Q: The target is an Hpt domain-containing protein from Nitratireductor: MSETIERRLFDLIQLERQTLGDKMLEREVLQLFLQQISDIQTGIAAADDRVRREMAHALAGSARALGAHALADAAARIETGRQEAADLEALIEAARQTRHLVEMRAASS

The starting nanobody, numbered sequentially, is: QVQLVETGGGLVQPGGSLRLSCTASGFSISKYPMTWYRQAPGKQRELVAVISGSGGNTNYTDSVRGRFTISRDNTKNMVYLQMNSLKPEDTAVYYCNVIMFDSWGQGTQVTVSS

Predicted starting complex, target first:
């Protein structure tokens, strides 16, 4: 995975800034984010339109704050778009890729 | 449904103190790290203080370290910011939030002026 793509998936400089470089806080935040990603992966396809938009809104905000920009962008398309099958598939794939990097970061902390 | 209501702001002279309160509803703060941010006119919102979900760890941006104290009361679903030795550069609208939430209250205005 190229460094540019990896940074789009998980910008560690932004994560450190948002957590004041505090590793205990970072670990706590990453565990909460992993749970949110898991909820998307297991539940968003079955949810109705309103619930999908609410889940996507919450995820987009969290992902943007923590530096997970590709995931944030994919969630924003669900939140504000027509929710086509391709958009949902892109969100689920972005969630899978982002989860992997978040788990790697949480394990190395 | 998630709501954050900030109170306790006001006008105070340099060197004075204020205690801000944040009441959360629609979720329990007990498992979340909580944060105070501030935004001065014409500036970007900046992080001021953070407190872990347990309350055992706190951290601060350098400009307020030693003057501000963040605390929480999970049984009341509230977060606090004790601000001492206030300076004119602390003038801003203050917001509380979970570090990863994008749902904002109206904030509370703190004005430090003689």
């Amino acid at each position: 995975m190229s460094e540019t793509i990896e940074r789009r998936l998980f910008d560690l400089i932004q994560l450190e800034r948002q957590t004041l470089g505090d590793k205990m806080l970072e670990r706590e935040v990453l565990q909460l984010f992993l749970q949110q990603i898991s909820d998307i992966q297991t539940g968003i396809a079955a949810a109705d339109d309103r619930v999908r938009r609410e889940m996507a809104h919450a995820l987009a905000g969290s992902a943007r704050a923590l530096g997970a920009h590709a995931l944030a962008d994919a969630a924003a398309r669900i939140e504000t778009g027509r929710q086509e099958a391709a958009d949902l598939e892109a969100l689920i794939e972005a969630a899978r890729q982002t989860r992997h990097l978040v788990e790697m970061r949480a394990a190395s902390s | 449904q998630v709501q954050l209501v900030e109170t306790g702001g006001g006008l105070v002279q340099p060197g004075g103190s204020l205690r801000l309160s944040c009441t959360a509803s629609g979720f329990s703060i007990s498992k979340y790290p909580m944060t105070w941010y501030r935004q001065a006119p014409g500036k970007q919102r900046e992080l001021v203080a953070v407190i872990s979900g347990s309350g055992g760890n706190t951290n601060y941006t350098d400009s307020v370290r030693g003057r501000f104290t963040i605390s929480r009361d999970n049984t009341k679903n509230m977060v606090y910011l004790q601000m001492n030795s206030l300076k004119p550069e602390d003038t801003a609208v203050y917001y509380c939030n979970v570090i990863m939430f994008d749902s904002w209250g109206q904030g509370t205005q703190v004005t430090v002026s003689s």

A: All structures and binding effects here are computed, and none is measured.

Q: What do the binder changes p.Lys31Ala, p.Tyr32Ala, p.Ser54His and p.Asp102Ser do together?

A: Lys31 grazes the target and Ser54 is free. Tyr32 rests on target Leu32, while Asp102 meets target Gly61 and salt-bridges Arg64. The variant is predicted to weaken binding. His54 gains a backbone hydrogen bond to target Glu28, probably too little to offset the lost Leu32 packing and salt bridge.

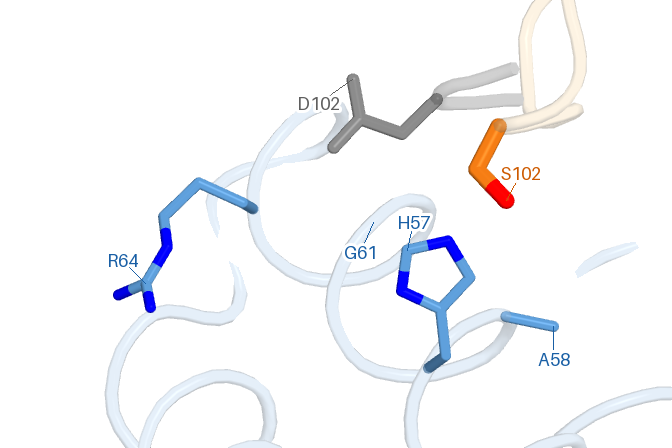
p.Asp102Ser near target His57, Gly61 and Arg64, with the old side chain gray, the new orange and target residues blue. Here and below, any dashes link polar atoms that lie close in one sampled model; the discussion ignores those that don't recur across predictions.

Q: What about p.Ser28Pro?

A: Ser28, in CDR1, makes no lasting target contact. The change is predicted to be neutral, and is not kept. Proline also stays clear of the interface.

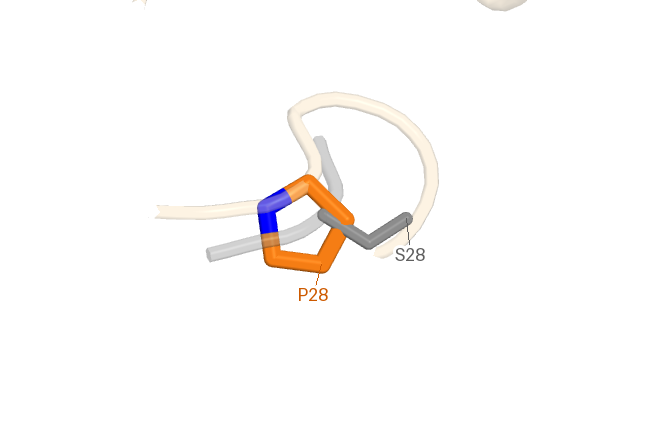
p.Ser28Pro, with no target residue nearby.

Q: And p.Tyr32Thr, p.Pro33Asn and p.Asp102Asn?

A: Besides the Tyr32 and Asp102 contacts, this involves Pro33, lying against target Leu25, Glu28 and Leu32. The combination underperforms in silico. Both asparagines form hydrogen bonds, but losing CDR1's hydrophobic packing and two backbone bonds elsewhere may cost more.

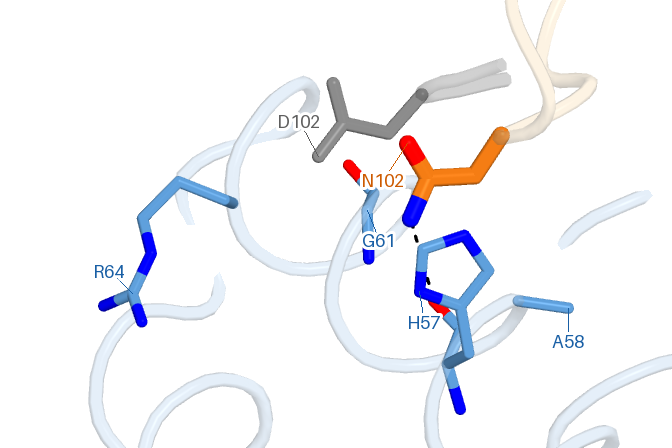
p.Asp102Asn near target His57, Gly61 and Arg64.

Q: What does p.Tyr32Asn do alone?

A: It replaces the ring lying on target Leu32, and is expected to reduce affinity. Asparagine finds no stable partner, suggesting that the ring's packing matters.

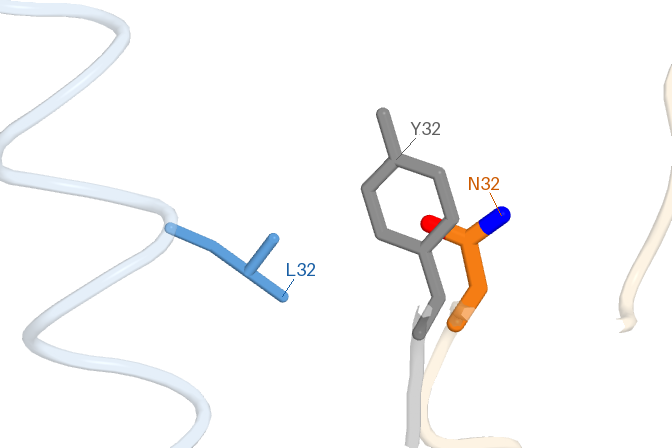
p.Tyr32Asn beside target Leu32.

Q: How does p.Asn57His fare?

A: Asn57, in CDR2, only brushes target Met24. The change is predicted to strengthen binding, making this variant the current lead. Histidine hydrogen-bonds to target Asp22 and fits against Asp22, Met24 and Leu25. A polar ring plausibly suits this partly acidic, partly greasy patch.

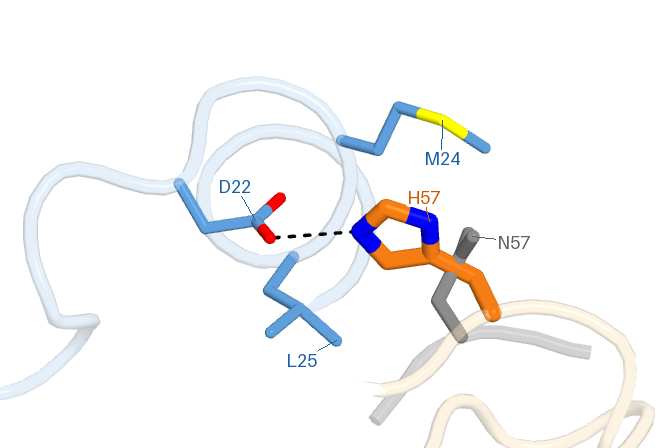
p.Asn57His near target Asp22, Met24 and Leu25.

Q: What if the current lead takes p.His57Ile?

A: Giving up the ring that bonds to target Asp22 is predicted to impair binding. Isoleucine touches only target Met24. Despite new contacts elsewhere with target Gln18, hydrophobicity alone seems insufficient here.

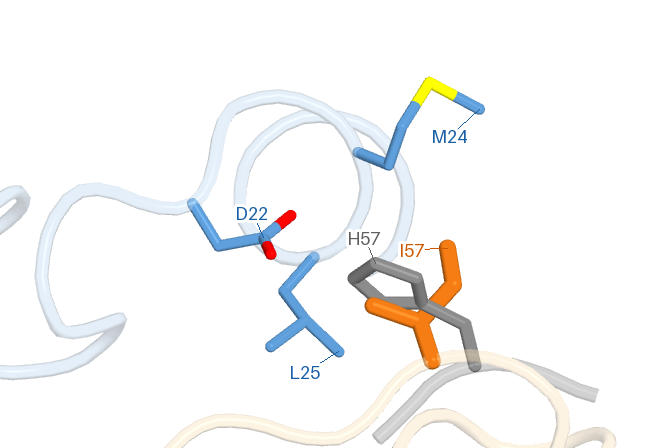
p.His57Ile near target Asp22, Met24 and Leu25.

Q: And p.Asp102Glu?

A: In the current lead, CDR3's Asp102 sits against target Gly61. Predicted binding is about unchanged, so aspartate stays. Glutamate keeps that contact and salt-bridges target Arg64, apparently for little net gain.

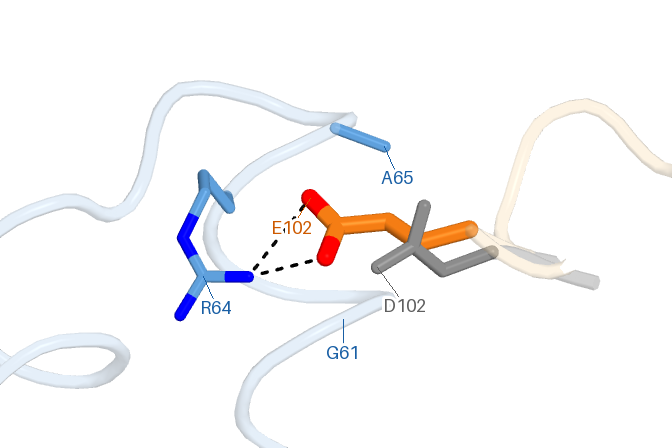
p.Asp102Glu near target Gly61, Arg64 and Ala65.

Q: What about p.Ser28Pro, p.Pro33Ile and p.Met100Leu?

A: Ser28 is free, and Pro33 touches target Glu28 and Leu32. Met100 nestles among target Leu32, Phe33, Ser62 and Leu66, with a backbone bond to Ser62. The set is predicted to be strongly deleterious. Ile33 meets target Leu25 and Glu28, while Leu100 keeps only the Ser62 and Leu66 packing. Both leave target Leu32, which may contribute.

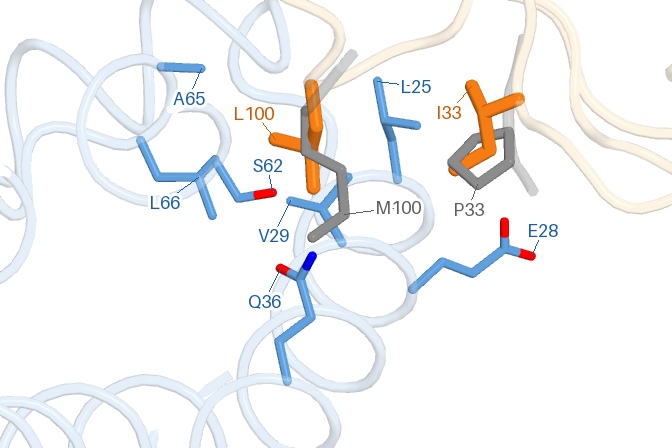
p.Met100Leu and p.Pro33Ile near target Leu25, Glu28, Ser62 and Leu66.

Q: How about p.Tyr32Lys, p.Val50Phe and p.Ile99Met?

A: Tyr32 now skims target Glu28 and Leu32, Val50 contacts target Leu20 and Leu25, and Ile99 meets target Val29. This variant is expected to reduce affinity. Lys32 only grazes Glu28, and Met99 adds Leu25. Phe50 trades Leu20 for target Asp22, perhaps crowding binder His57, which loses its Leu25 contact.

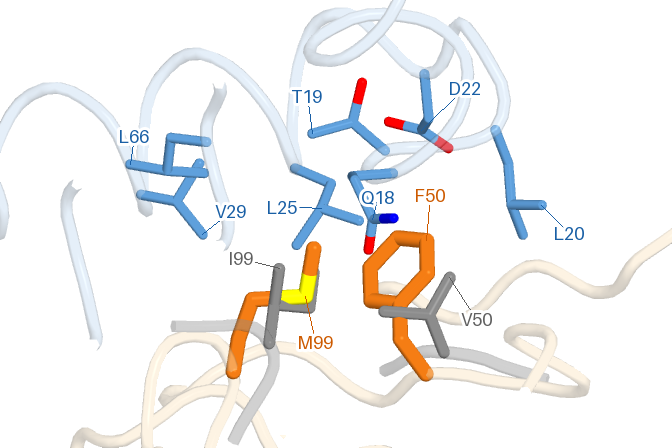
p.Ile99Met and p.Val50Phe near target Leu20, Asp22, Leu25 and Val29.

Q: What happens with p.His57Tyr?

A: The binder's histidine spans target Asp22, Met24 and Leu25. Tyrosine underperforms it in silico. The bond to Asp22 survives, but this residue's packing shrinks to Met24, so the larger ring probably fits less well.

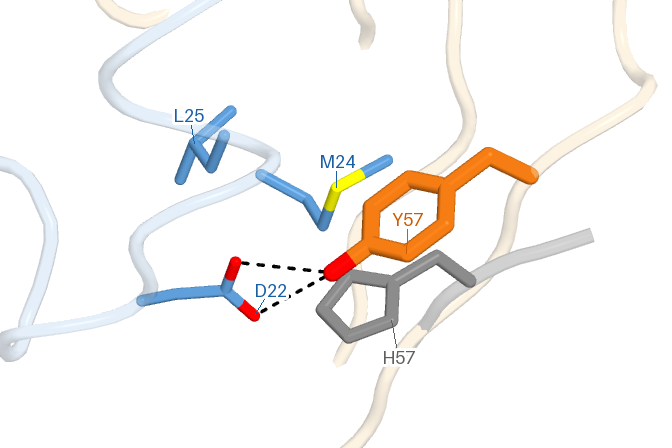
p.His57Tyr near target Asp22, Met24 and Leu25.

Q: And p.Lys31Phe, p.Tyr32Glu, p.Pro33His and p.Val50Trp?

A: The three CDR1 residues face target Glu28 and Leu32, and Val50 lies on target Leu20 and Leu25. Binding is predicted to weaken greatly. Phe31 and Glu32 make no stable contact, His33 keeps only Glu28, and Trp50 meets target Asp22, Met24 and Leu25. The binder shifts, possibly from the added bulk, and its Gly53 loses a backbone bond to Glu28.

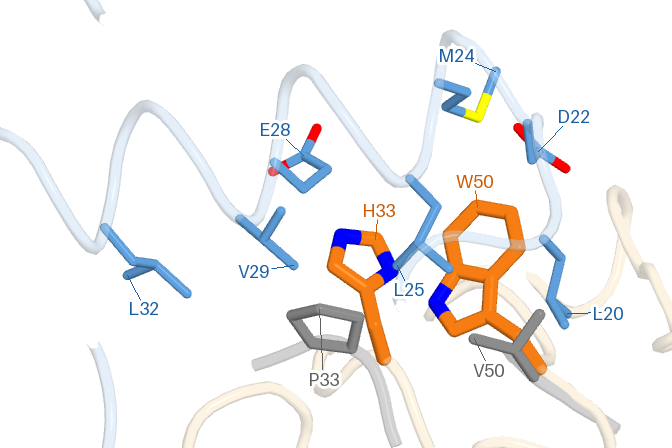
p.Val50Trp and p.Pro33His near target Asp22, Met24, Leu25 and Glu28.

Q: What does p.His57Lys do?

A: It replaces the ring on target Asp22, Met24 and Leu25, and is predicted to be deleterious. Lysine salt-bridges Asp22 and touches Met24 but misses Leu25, suggesting that shape counts for more than charge here.

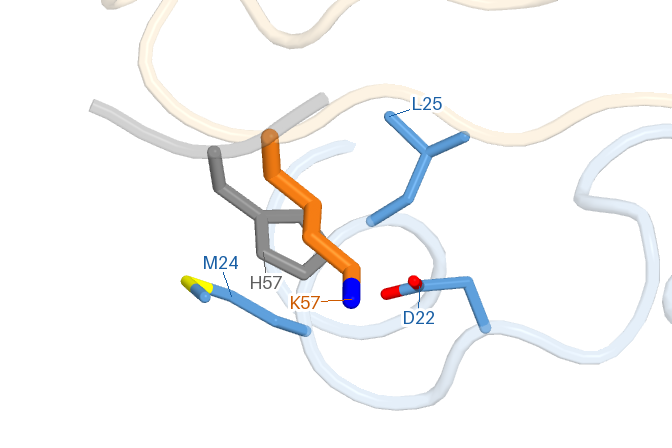
p.His57Lys near target Asp22, Met24 and Leu25.

Q: What about p.Val50Met, p.Ser52Ile and p.Met100Gly?

A: Val50 contacts target Leu20 and Leu25, Ser52 grazes target Leu25 and Glu28, and Met100 packs broadly around target Phe33 and Ser62. The variant outperforms the current lead in silico and replaces it. Met50 adds target Thr19, Ile52 covers target Met24, Leu25 and Glu28, and binder Ser54 now hydrogen-bonds to Glu28. These CDR2 gains may outweigh Gly100's loss of packing, though no change is isolated.

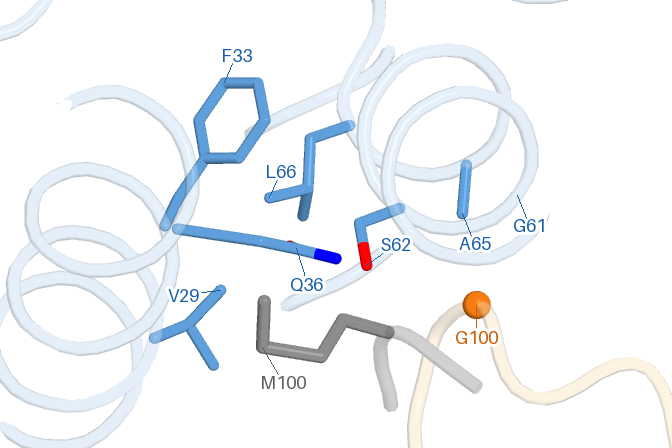
p.Met100Gly near target Phe33, Ser62 and Leu66.

Q: From there, what about p.Tyr32Phe, p.Ser54Arg and p.Thr58Val?

A: Tyr32 and Thr58 touch the target lightly, while Ser54 bonds to target Glu28. The changes are predicted to impair binding. All three new residues make only glancing contact, so the lost Glu28 bonds are a likely cause.

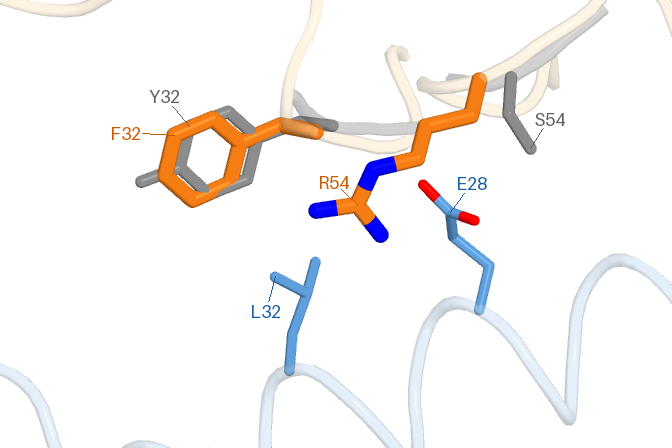
p.Ser54Arg and p.Tyr32Phe near target Glu28 and Leu32.

Q: And p.Pro33Ile, p.Met50Val, p.Ile52Ser and p.Gly100Leu?

A: Pro33 rests on target Glu28 and Leu32, Met50 and Ile52 share target Leu25, and Gly100 makes little contact. Affinity is expected to fall sharply. Ile33 trades Leu32 for target Val29, and Leu100 reaches target Leu66. CDR2 gives up its added packing and Ser54's bonds, which probably contributes.

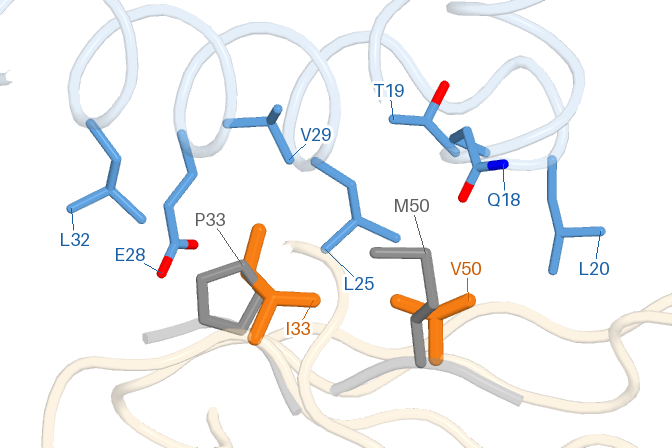
p.Met50Val and p.Pro33Ile near target Leu20, Leu25, Glu28 and Val29.

Q: How do p.Tyr32Ile, p.Pro33Lys, p.Gly53Tyr and p.Ile99Met fare?

A: Tyr32 and Pro33 face target Leu32, Gly53's backbone bonds to target Glu28, and Ile99 now meets target Gln18 and Leu66. The variant underperforms badly in silico. Its placement is too uncertain for contacts to explain why.

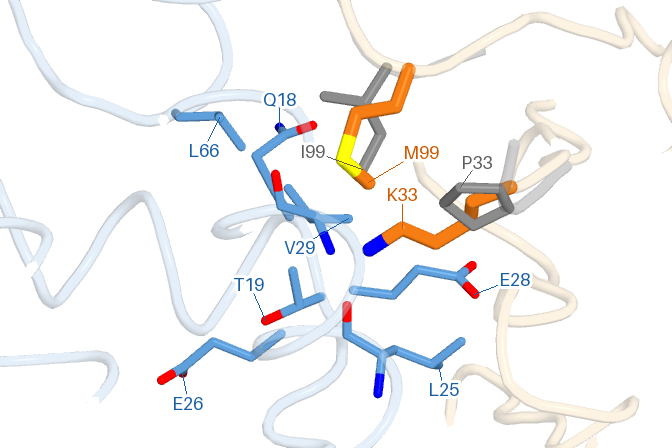
p.Ile99Met and p.Pro33Lys, overlaid on the earlier design's pose, near target Gln18, Glu28 and Leu66.

Q: What about p.Pro33Val, p.Gly53Asp, p.Ser54Ala and p.Asp102Tyr?

A: The first three positions engage target Glu28, and Asp102 now hydrogen-bonds to the target's His57. The set is predicted to impair binding severely. No reliable arrangement emerges, so repulsion between Asp53 and target Glu28 is only a guess.

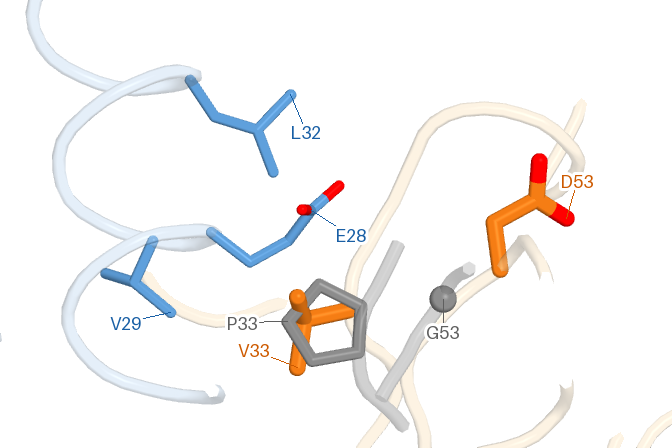
p.Pro33Val and p.Gly53Asp near target Glu28, Val29 and Leu32.

Q: And p.Ile51Val, p.Gly53Ala, p.Gly56Ser and p.Asn59Asp?

A: Ile51 brushes target Leu25, Gly56 is free, and Gly53 and Asn59 bond to target Glu28 and Asp22 respectively. The variant is expected to enhance affinity and becomes the current lead. Ala53 keeps the backbone bond, while Val51 and Ser56 have no steady partner. Tyr32 settles onto target Leu32, and Pro33 and Ile99 onto target Leu25, which may help. Yet Asp59 lies beside like-charged Asp22 and Met50 loses some packing, so the contacts do not fully explain the result.

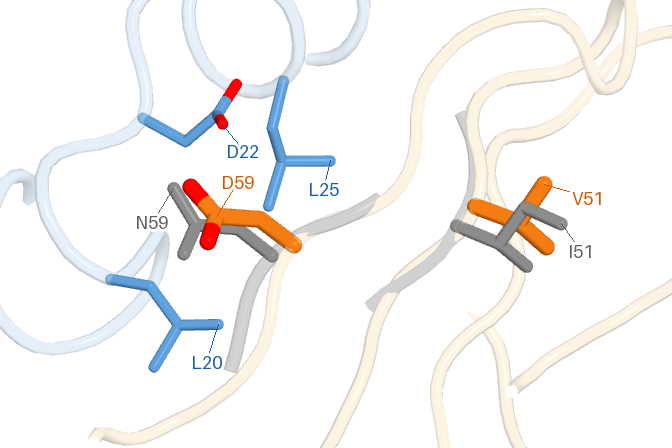
p.Asn59Asp and p.Ile51Val near target Leu20, Asp22 and Leu25.

Q: Which design is best overall?

A: This one, which has a confidently modelled interface and far outperforms the start in silico. It carries p.Val50Met, p.Ile51Val, p.Ser52Ile, p.Gly53Ala, p.Gly56Ser, p.Asn57His, p.Asn59Asp and p.Met100Gly: QVQLVETGGGLVQPGGSLRLSCTASGFSISKYPMTWYRQAPGKQRELVAMVIASGSHTDYTDSVRGRFTISRDNTKNMVYLQMNSLKPEDTAVYYCNVIGFDSWGQGTQVTVSS

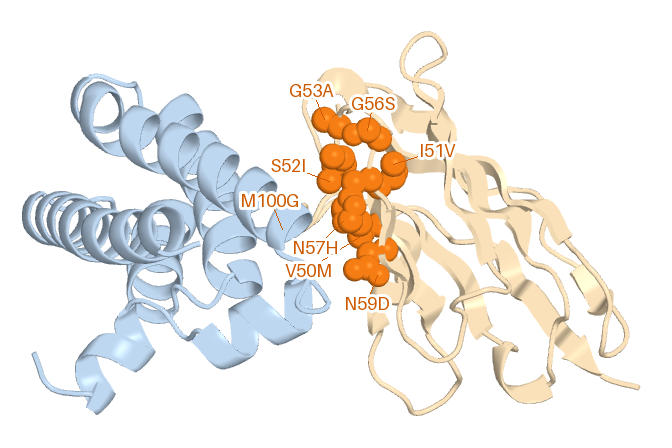
The final complex, target pale blue and binder pale orange, with side chains that differ from the start as orange spheres.

Q: What does this target want from a binder?

A: The predictions favor hydrophobic packing on target Met24, Leu25 and Leu32, with hydrogen bonds to target Asp22 and Glu28. On the binder, single changes support histidine at 57 and tyrosine over asparagine at 32. Grouped changes suggest proline at 33, methionine at 50, isoleucine at 52 and 99, a small residue at 53 and serine at 54. Met100 and a salt bridge from 102 appear dispensable in some settings.

The predictions disfavor replacing binder His57, even with another ring or a positive charge. They also argue against aromatics at 50 and replacing Pro33, though those changes only appear alongside others.